# Reshaping a minibinder for a methyltransferase

The target is a class I SAM-dependent methyltransferase from Actinomycetes.

Target sequence: MSAPTDVPDLVTRALDLSRQEGFITATRHETGRLLATLAASRQGTLAELGTGCGVGSAWISSGTGGDARVVTAELDPGLAQKVQDIFAETSGVEVIAGDWTALEQYAPFALLFVDVRDVKGSVEAVCDLMEPGGMVVLDDFTPCESWPPIFEGRVDVMREQWLTDPRFTAVEVMVSADSSVLIATRR

Starting binder: MTRAERILKELRELIKEFREEYGGDASPFEVEYDPKYGAHDNIRVRAPDGDQELLEELMRRFDER

In silico complex, binder last:
């Protein structure tokens, strides 16, 4: 796939923190560029459930249109502070030290990146967080060519549910040879 | 197998190789995995005594795989 080699400065700083803190996993560039592209078309409140070292939120922030608010939640208060420091000169980005439920007070969301397993499996809970027309991004699916979707020899019920729930218009997008993302717009 | 489970397997294999090359006793690294979170930022490695150089070497080798 074709992509620029440069990444936003905020993303570089979040990736540096990720390496310093020993995190093996961080939001992939492919997912990050998708998030930034979607963020560029949204106004209102944008959110990430599960901040980590801030890579996902840095991508979202880098794509915002100027009056978008970015909120994210991280359980580890020391990590939350380090991520907040990355955004110290960026207006409109708030890192909450706490469980993802601390973000409910900021709903409804125009864009929501979900990286918390309990929430990823609940279309209803996510729908309740979204404004009409708001977009949800769910990462970390293994591409398959079948319908219904198959994972490890069984129907991937969560993926099927997201792709068929009448409260959303959804699509699966392959972002790399081994990974796909679900994008769902609340009706 | 989830992406996190695949990464954990590869990471543990790398730590084993590292131990063999390093010539040490039991693995010096601690691997933390919180399955309540998705694949992003849910797997963390710590080097003993905060040895940042050792941590960075492991991270570099993992990136090369």
């Amino acid at each position: 796939m074709s992509a620029p080699t440069d990444v936003p400065d905020l993303v570089t700083r979040a990736l540096d923190l990720s390496r310093q803190e020993g995190f093996i996993t961080a939001t992939r560039h492919e997912t990050g560029r998708l998030l930034a592209t979607l963020a560029a078309s949204r106004q209102g409140t944008l959110a990430e459930l599960g901040t980590g070292c801030g890579v996902g939120s840095a991508w979202i922030s880098s794509g915002t249109g100027g009056d978008a608010r970015v909120v994210t939640a991280e359980l580890d208060p020391g990590l939350a502070q380090k991520v907040q420091d990355i955004f110290a000169e960026t207006s409109g980005v708030e890192v909450i030290a706490g469980d993802w439920t601390a973000l409910e007070q900021y709903a409804p969301f125009a864009l929501l990146f979900v990286d918390v397993r309990d929430v990823k499996g609940s279309v209803e809970a996510v729908c309740d967080l979204m404004e009409p027309g708001g977009m949800v991004v769910l990462d970390d699916f293994t591409p398959c060519e079948s319908w219904p979707p198959i994972f490890e020899g069984r129907v991937d019920v969560m993926r099927e549910q997201w792709l068929t729930d009448p409260r959303f218009t959804a699509v699966e997008v392959m972002v790399s040879a081994d990974s796909s993302v679900l994008i769902a717009t609340r009706r | 197998m989830t992406r996190a489970e695949r990464i954990l397997k590869e990471l543990r294999e790398l730590i084993k190789e590292f131990r063999e090359e390093y010539g040490g006793d039991a693995s010096p690294f601690e691997v933390e995995y919180d399955p309540k979170y998705g694949a992003h930022d849910n797997i963390r490695v710590r080097a003993p005594d905060g040895d940042q150089e050792l941590l960075e070497e492991l991270m570099r080798r993992f990136d090369e795989r």

All structures and binding effects here are computed rather than measured, so they may be mistaken.

## The binder strand beside the target's Glu21

What do I43K and R44P do to the starting binder? Its Ile43 rests against the target's Ile24 and Thr25, while its Arg44 lies along target residues Glu21 to Phe23 and forms a salt bridge with Glu21.

Prediction: Binding is expected to weaken greatly. The candidate cannot be placed reliably on the target. Proline may disrupt the strand, and lysine probably suits the nonpolar Ile24 poorly.

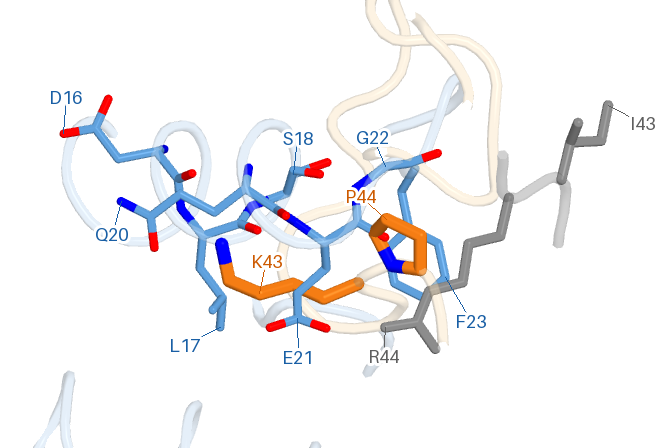
I43K and R44P laid onto the earlier pose near the target's Glu21 to Phe23, with old side chains gray, new ones orange and target residues blue. These views use one predicted model apiece and draw its polar contacts as dashes; the description keeps to bonds found in a majority of the models.

How about R3L with R44H? The binder's Arg3 sits near the target's similarly charged Arg28, and its Arg44 pairs with the target's Glu21.

Prediction: The modelled interaction gets weaker. Leu3 now leans on Arg28, and His44 keeps a hydrogen bond to the Glu21 backbone but loses the salt bridge. That loss, along with lost backbone bonds to the target's Arg117, may outweigh the relief from repulsion.

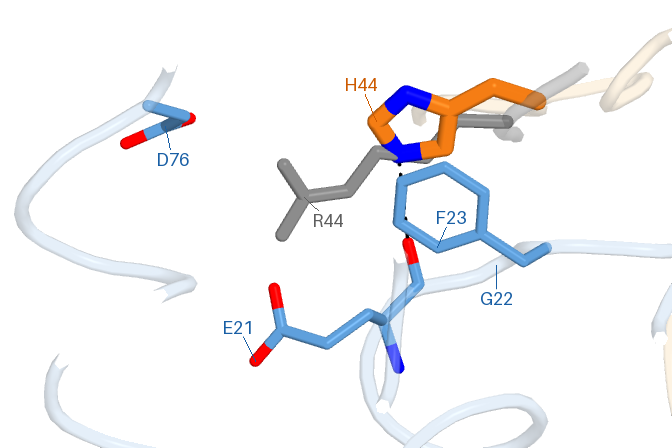
R44H beside the target's Glu21, Gly22 and Phe23.

## The binder loop among the target's acidic residues

What happens with R3K and H40P? Binder Arg3 neighbours the target's Arg28. Binder His40 touches the target's Ala26, Thr27 and Asp115 and hydrogen-bonds to its Asp139.

Prediction: This is a predicted gain, and both changes are kept. Lys3 remains near Arg28, Pro40 meets the target's Asp140, and binder Tyr37 gains a backbone bond to the target's Arg117. Proline may steady a useful loop shape, though its effect cannot be separated from that of R3K.

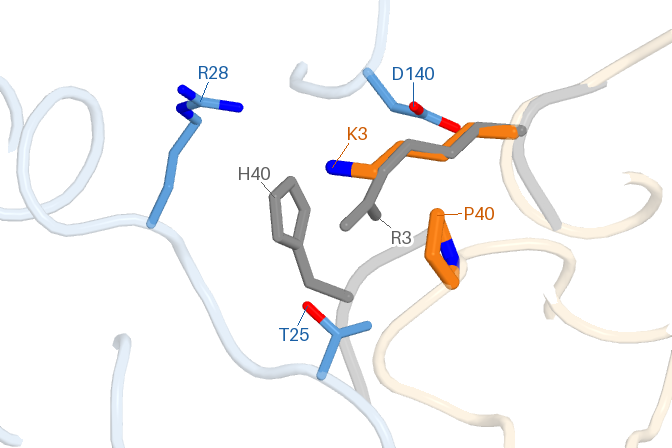
H40P and R3K near the target's Thr25, Arg28 and Asp140, with the old binder laid onto the new pose.

How do L14A and D41Q affect this new design? Binder Leu14 has no lasting target contact, while Asp41 touches the target's Ala26 and sits near its negative Asp115.

Prediction: The pair is predicted to weaken binding. Gln41 hydrogen-bonds to Asp115, but the binder's Lys36 and Tyr37 lose contacts. The loop may pay for the new bond elsewhere, or the smaller Ala14 may loosen the binder's fold.

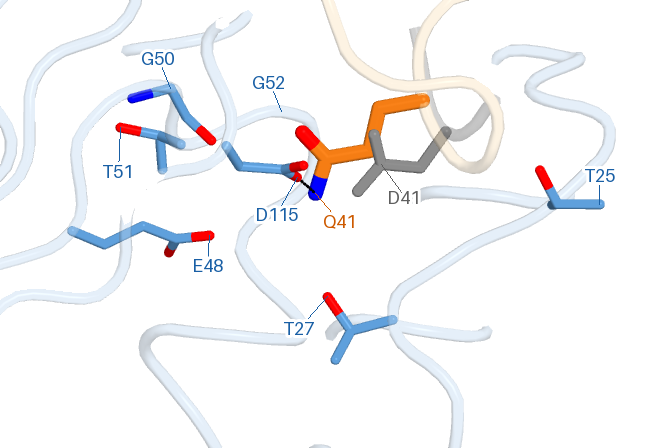
D41Q among the target's Thr25, Gly50, Gly52 and Asp115.

What about P40D with P48K? The binder's Pro40 rests on the target's Asp140, and its Pro48 makes no consistent contact.

Prediction: A predicted loss follows. Asp40 reaches the target's Thr25 through a backbone bond and touches Ala26 and Thr27, but it also approaches the target's Asp139 and Asp140. Repulsion could contribute in this setting, as could contacts lost by binder Lys36 and Tyr37 or the removal of loop-stiffening prolines.

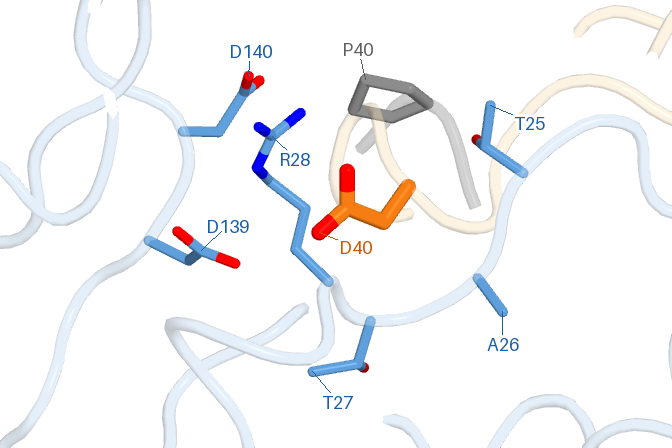
P40D near the target's Thr25, Thr27, Asp139 and Asp140.

Where do G38S, D41Q and M59L lead? Binder Gly38 grazes the target's Arg117, Asp41 touches its Ala26, and Met59 spans its Arg19, Gly22 and Ile24.

Prediction: The candidate is predicted to bind more weakly than the best design so far. Ser38 gains a backbone bond to the target's Asp115, but Gln41 makes only glancing contacts and Leu59 retains only Arg19. The new bond may be too little compensation.

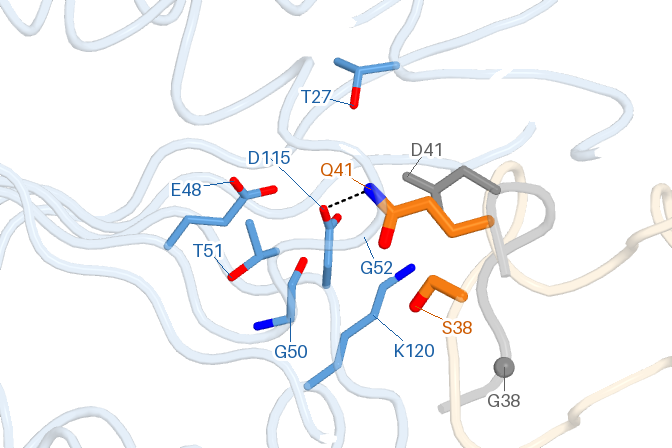
D41Q and G38S near the target's Gly50, Gly52 and Asp115.

What if I7R and K36R add arginines to the binder? Its Ile7 lies against the target's Ile24, and its Lys36 against the target's Asp118.

Prediction: The modelled interaction gets much weaker. Arg36 forms a salt bridge with the target's Glu74, yet Arg7 hardly reaches Ile24 and other loop contacts rearrange. Putting a charge at a nonpolar contact plausibly costs more than the bridge returns.

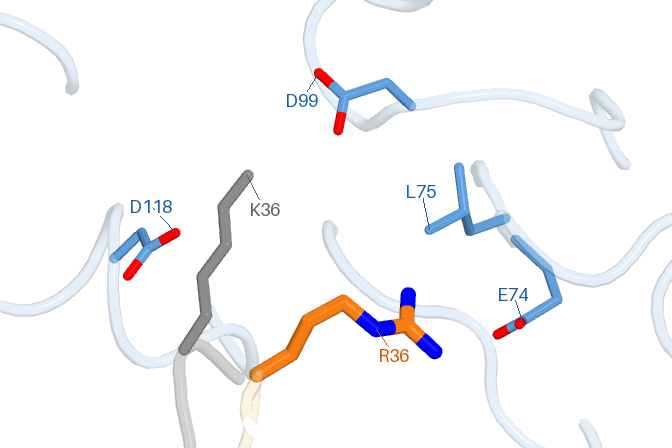
K36R with the target's Glu74, Leu75 and Asp118.

How do Y37R and P40D fare together? Binder Tyr37 touches the target's Leu75 and Val116 and hydrogen-bonds to its Asp99 and Arg117. Binder Pro40 meets the target's Asp140.

Prediction: They are predicted to strengthen binding, and both carry forward. Arg37 forms a salt bridge with the target's Glu74, while Asp40 hydrogen-bonds along target residues Thr25 to Thr27. Binder Gly38 also gains a backbone bond to the target's Asp115. P40D was part of a predicted loss earlier, so context seems to matter: Arg37 may offset the extra negative charge in this acidic region.

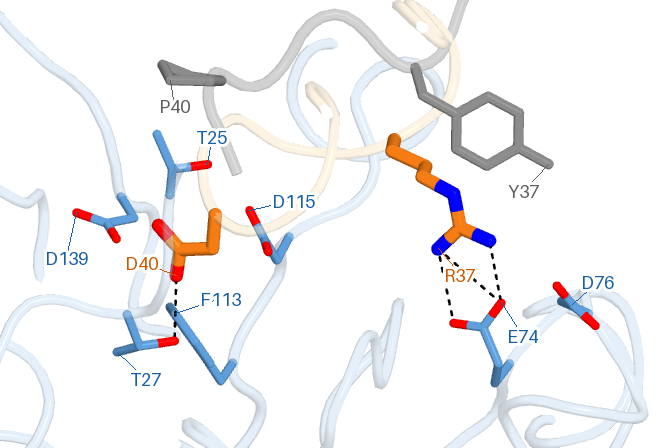
P40D and Y37R near the target's Thr25, Thr27, Glu74 and Asp115, with the old binder laid onto the new pose.

## The binder's second helix, strand and loop

What comes of R44Q and L55F? Binder Arg44 pairs with the target's Glu21, and Leu55 sits against the target's Gly22.

Prediction: These changes are predicted to be harmful. Phe55 still touches Gly22, and Gln44 keeps the bond to the Glu21 backbone. Neutral glutamine cannot form the salt bridge, however, which is a likely cost. A bridge that had formed between binder Lys3 and target Asp140 also disappears.

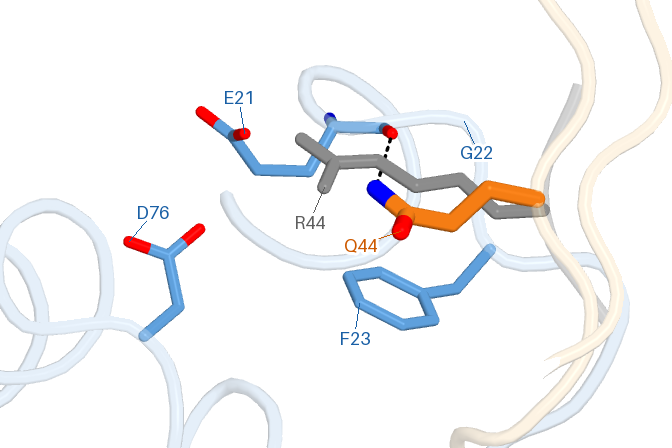
R44Q beside the target's Glu21, Gly22 and Phe23.

And if L55F comes with R37K? Binder Leu55 contacts the target's Gly22, while Arg37 bridges to the target's Glu74.

Prediction: Modelled binding weakens. Phe55 adds contact with the target's Arg19, but Lys37 loses the Glu74 bridge. Positive charge alone may not suffice without arginine's longer reach and broad tip, although L55F could share the blame.

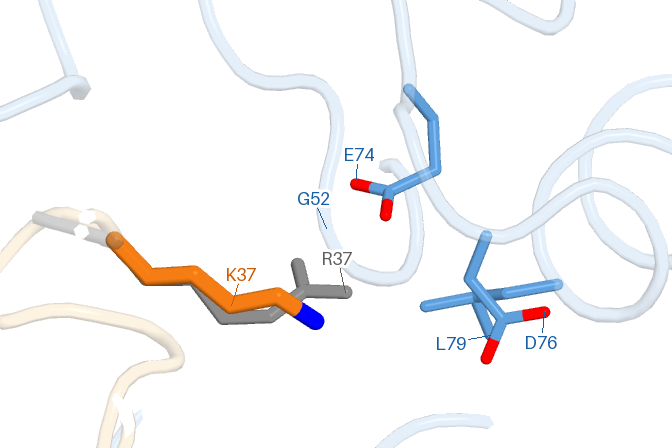
R37K near the target's Glu74, Asp76 and Leu79.

What is the effect of K36S, D41Q and M59L? Binder Lys36 makes a backbone bond with the target's Arg117. Asp41 now touches the target's Phe23 and Gly52, near its acidic Glu74 and Asp115, and Met59 touches its Arg19 and Ile24.

Prediction: The modelled interaction gets stronger, and this candidate becomes the best design so far. Ser36 preserves the backbone bond, and Leu59 stays on Arg19. Gln41 sheds the negative charge and hydrogen-bonds with the target's Thr25, Gly50 and Asp115. Earlier candidates with D41Q fared worse, so the loop bearing Arg37 and Asp40 may position glutamine better, though no change is isolated here.

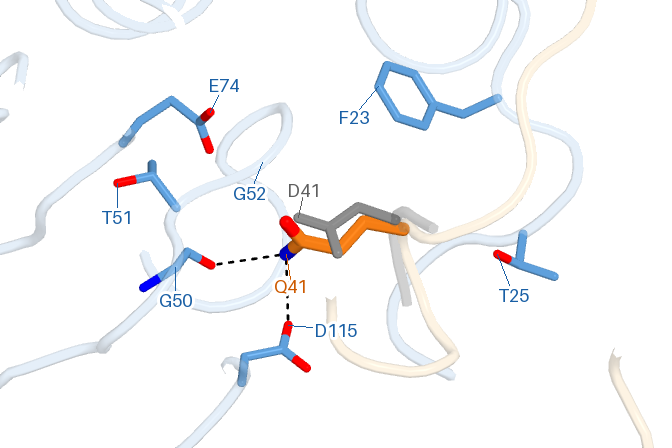
D41Q among the target's Phe23, Thr25, Gly50 and Asp115.

How does this binder respond to R44A and Q52F? Its Arg44 covers target residues Glu21 to Phe23, and its Gln52 hydrogen-bonds to the backbone of the target's Gln20.

Prediction: The predicted loss is large. Ala44 touches only Phe23, and Phe52 rests on Gln20 without the hydrogen bond. Nonpolar contact seems a poor substitute for polar bonds along this stretch.

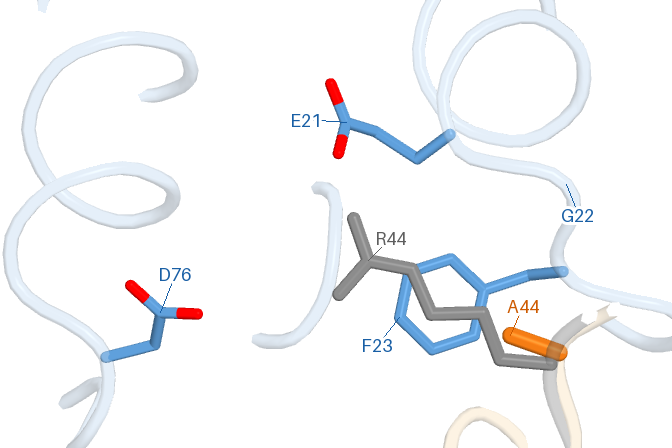
R44A facing the target's Glu21, Gly22 and Phe23.

## The target's Ile24 and the charges around it

What follows from K3E, L11Y and F62L? Binder Lys3 forms a salt bridge with the target's Asp140, while Leu11 and Phe62 both press against the target's Ile24.

Prediction: The combination is predicted to weaken binding sharply. Glu3 finds the target's Arg28 but also nears its negative Asp178. Leu62 stays on Ile24, whereas Tyr11 only brushes it, and the binder's Met1 and Thr2 lose their bonds to the target's Glu152. Poorer nonpolar fit and a looser chain end may both contribute.

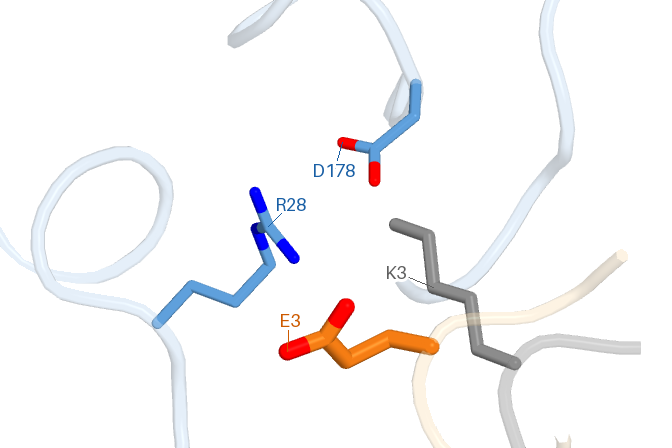
K3E near the target's Arg28 and Asp178, with the old binder laid onto the new pose.

What if Q41R and R44A relocate an arginine? Binder Gln41 bonds with the target's Thr25, Gly50 and Asp115, and Arg44 with its Glu21.

Prediction: Computed binding is far weaker. Arg41 forms salt bridges with the target's Glu74 and Asp115, while Ala44 loses Glu21 and Gly22. The contacts alone do not explain so large a drop, but it fits the idea that Arg44 is hard to replace.

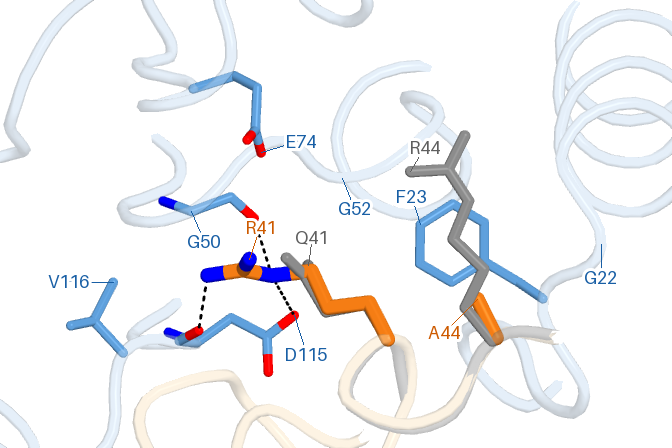
Q41R and R44A with the target's Phe23, Glu74 and Asp115.

How do M1Y and R37H play out? The backbone of binder Met1 bonds to the target's Glu152, and Arg37 pairs with the target's Glu74.

Prediction: They are predicted to be very harmful. Tyr1 scarcely meets Glu152, His37 loses the salt bridge, and binder Asp40 and Gln41 lose backbone bonds to the target's Thr25. Histidine is shorter than arginine and mostly neutral, so it probably anchors the loop less well.

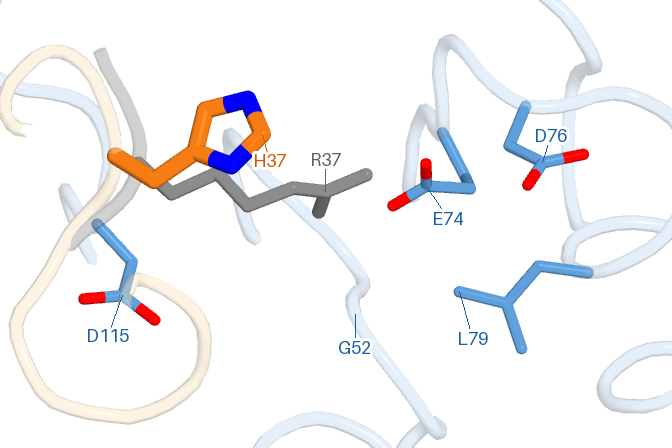
R37H near the target's Glu74, Asp76 and Asp115.

What about P35T, R44Y and L59F? Binder Pro35 skims the target's Arg117, Arg44 bridges to its Glu21, and Leu59 touches its Arg19.

Prediction: This candidate brings a steep predicted loss. The binder shifts on the target, and Phe59 adds contacts with target residues Gly22 to Ile24. But Tyr44 lets go of Glu21, Thr35 has no stable contact, and the loop loses backbone bonds to the target's Asp115 and Arg117. The bulkier rings may push these polar partners out of alignment.

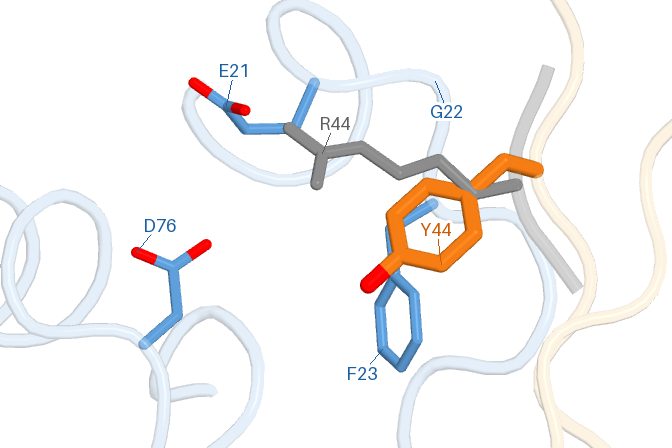
R44Y beside the target's Glu21, Gly22 and Phe23.

What do L11I, N42T and V45S do? Binder Leu11 and Val45 touch the target's Ile24, Val45 also makes a backbone bond with its Gly22, and Asn42 grazes its Thr25.

Prediction: Binding is predicted to weaken substantially. Ile11 still meets Ile24, and Thr42 remains peripheral. Ser45 keeps the backbone bond but loses Ile24, suggesting that this position also needs a nonpolar side chain, though the other changes may contribute.

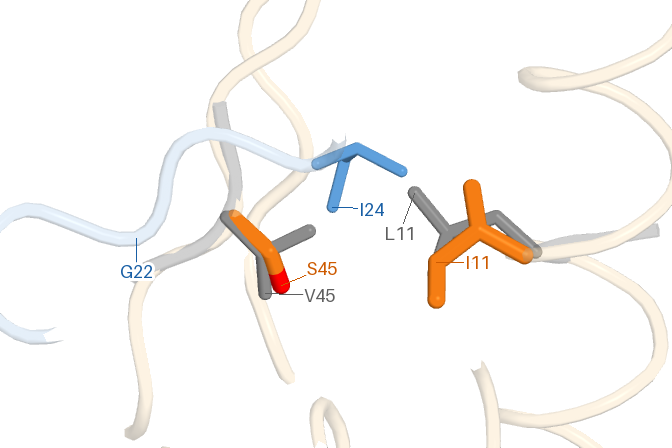
V45S and L11I near the target's Gly22 and Ile24.

## The whole interface

The best design overall carries R3K, K36S, Y37R, H40D, D41Q and M59L, and is predicted to bind far more strongly than the starting binder.

Final binder: MTKAERILKELRELIKEFREEYGGDASPFEVEYDPSRGADQNIRVRAPDGDQELLEELLRRFDER

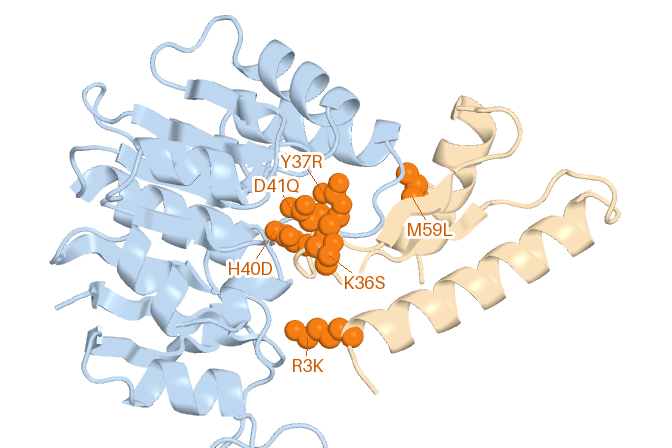
The final complex, with the target pale blue, the binder pale orange and side chains that differ from the start as orange spheres.

Every candidate combines changes, so lessons about single positions are inferences. The predictions favor a binder strand whose Ile43 and Val45 pair with the backbone of the target's Ile24 and Gly22. Their nonpolar side chains surround Ile24, together with binder Ile7, Leu11 and Phe62.

They also favor arginine at binder positions 44 and 37, facing the target's Glu21 and Glu74 respectively. Every candidate that replaces either is a predicted loss. With Arg37 present, binder Asp40 and Gln41 supply hydrogen bonds to the target's Thr25, Thr27, Gly50 and Asp115, while position 36 bonds through its backbone and can be as small as serine.

The predictions argue against proline in the strand, charged or polar side chains around the target's Ile24, and giving up an established anchor for a new salt bridge elsewhere.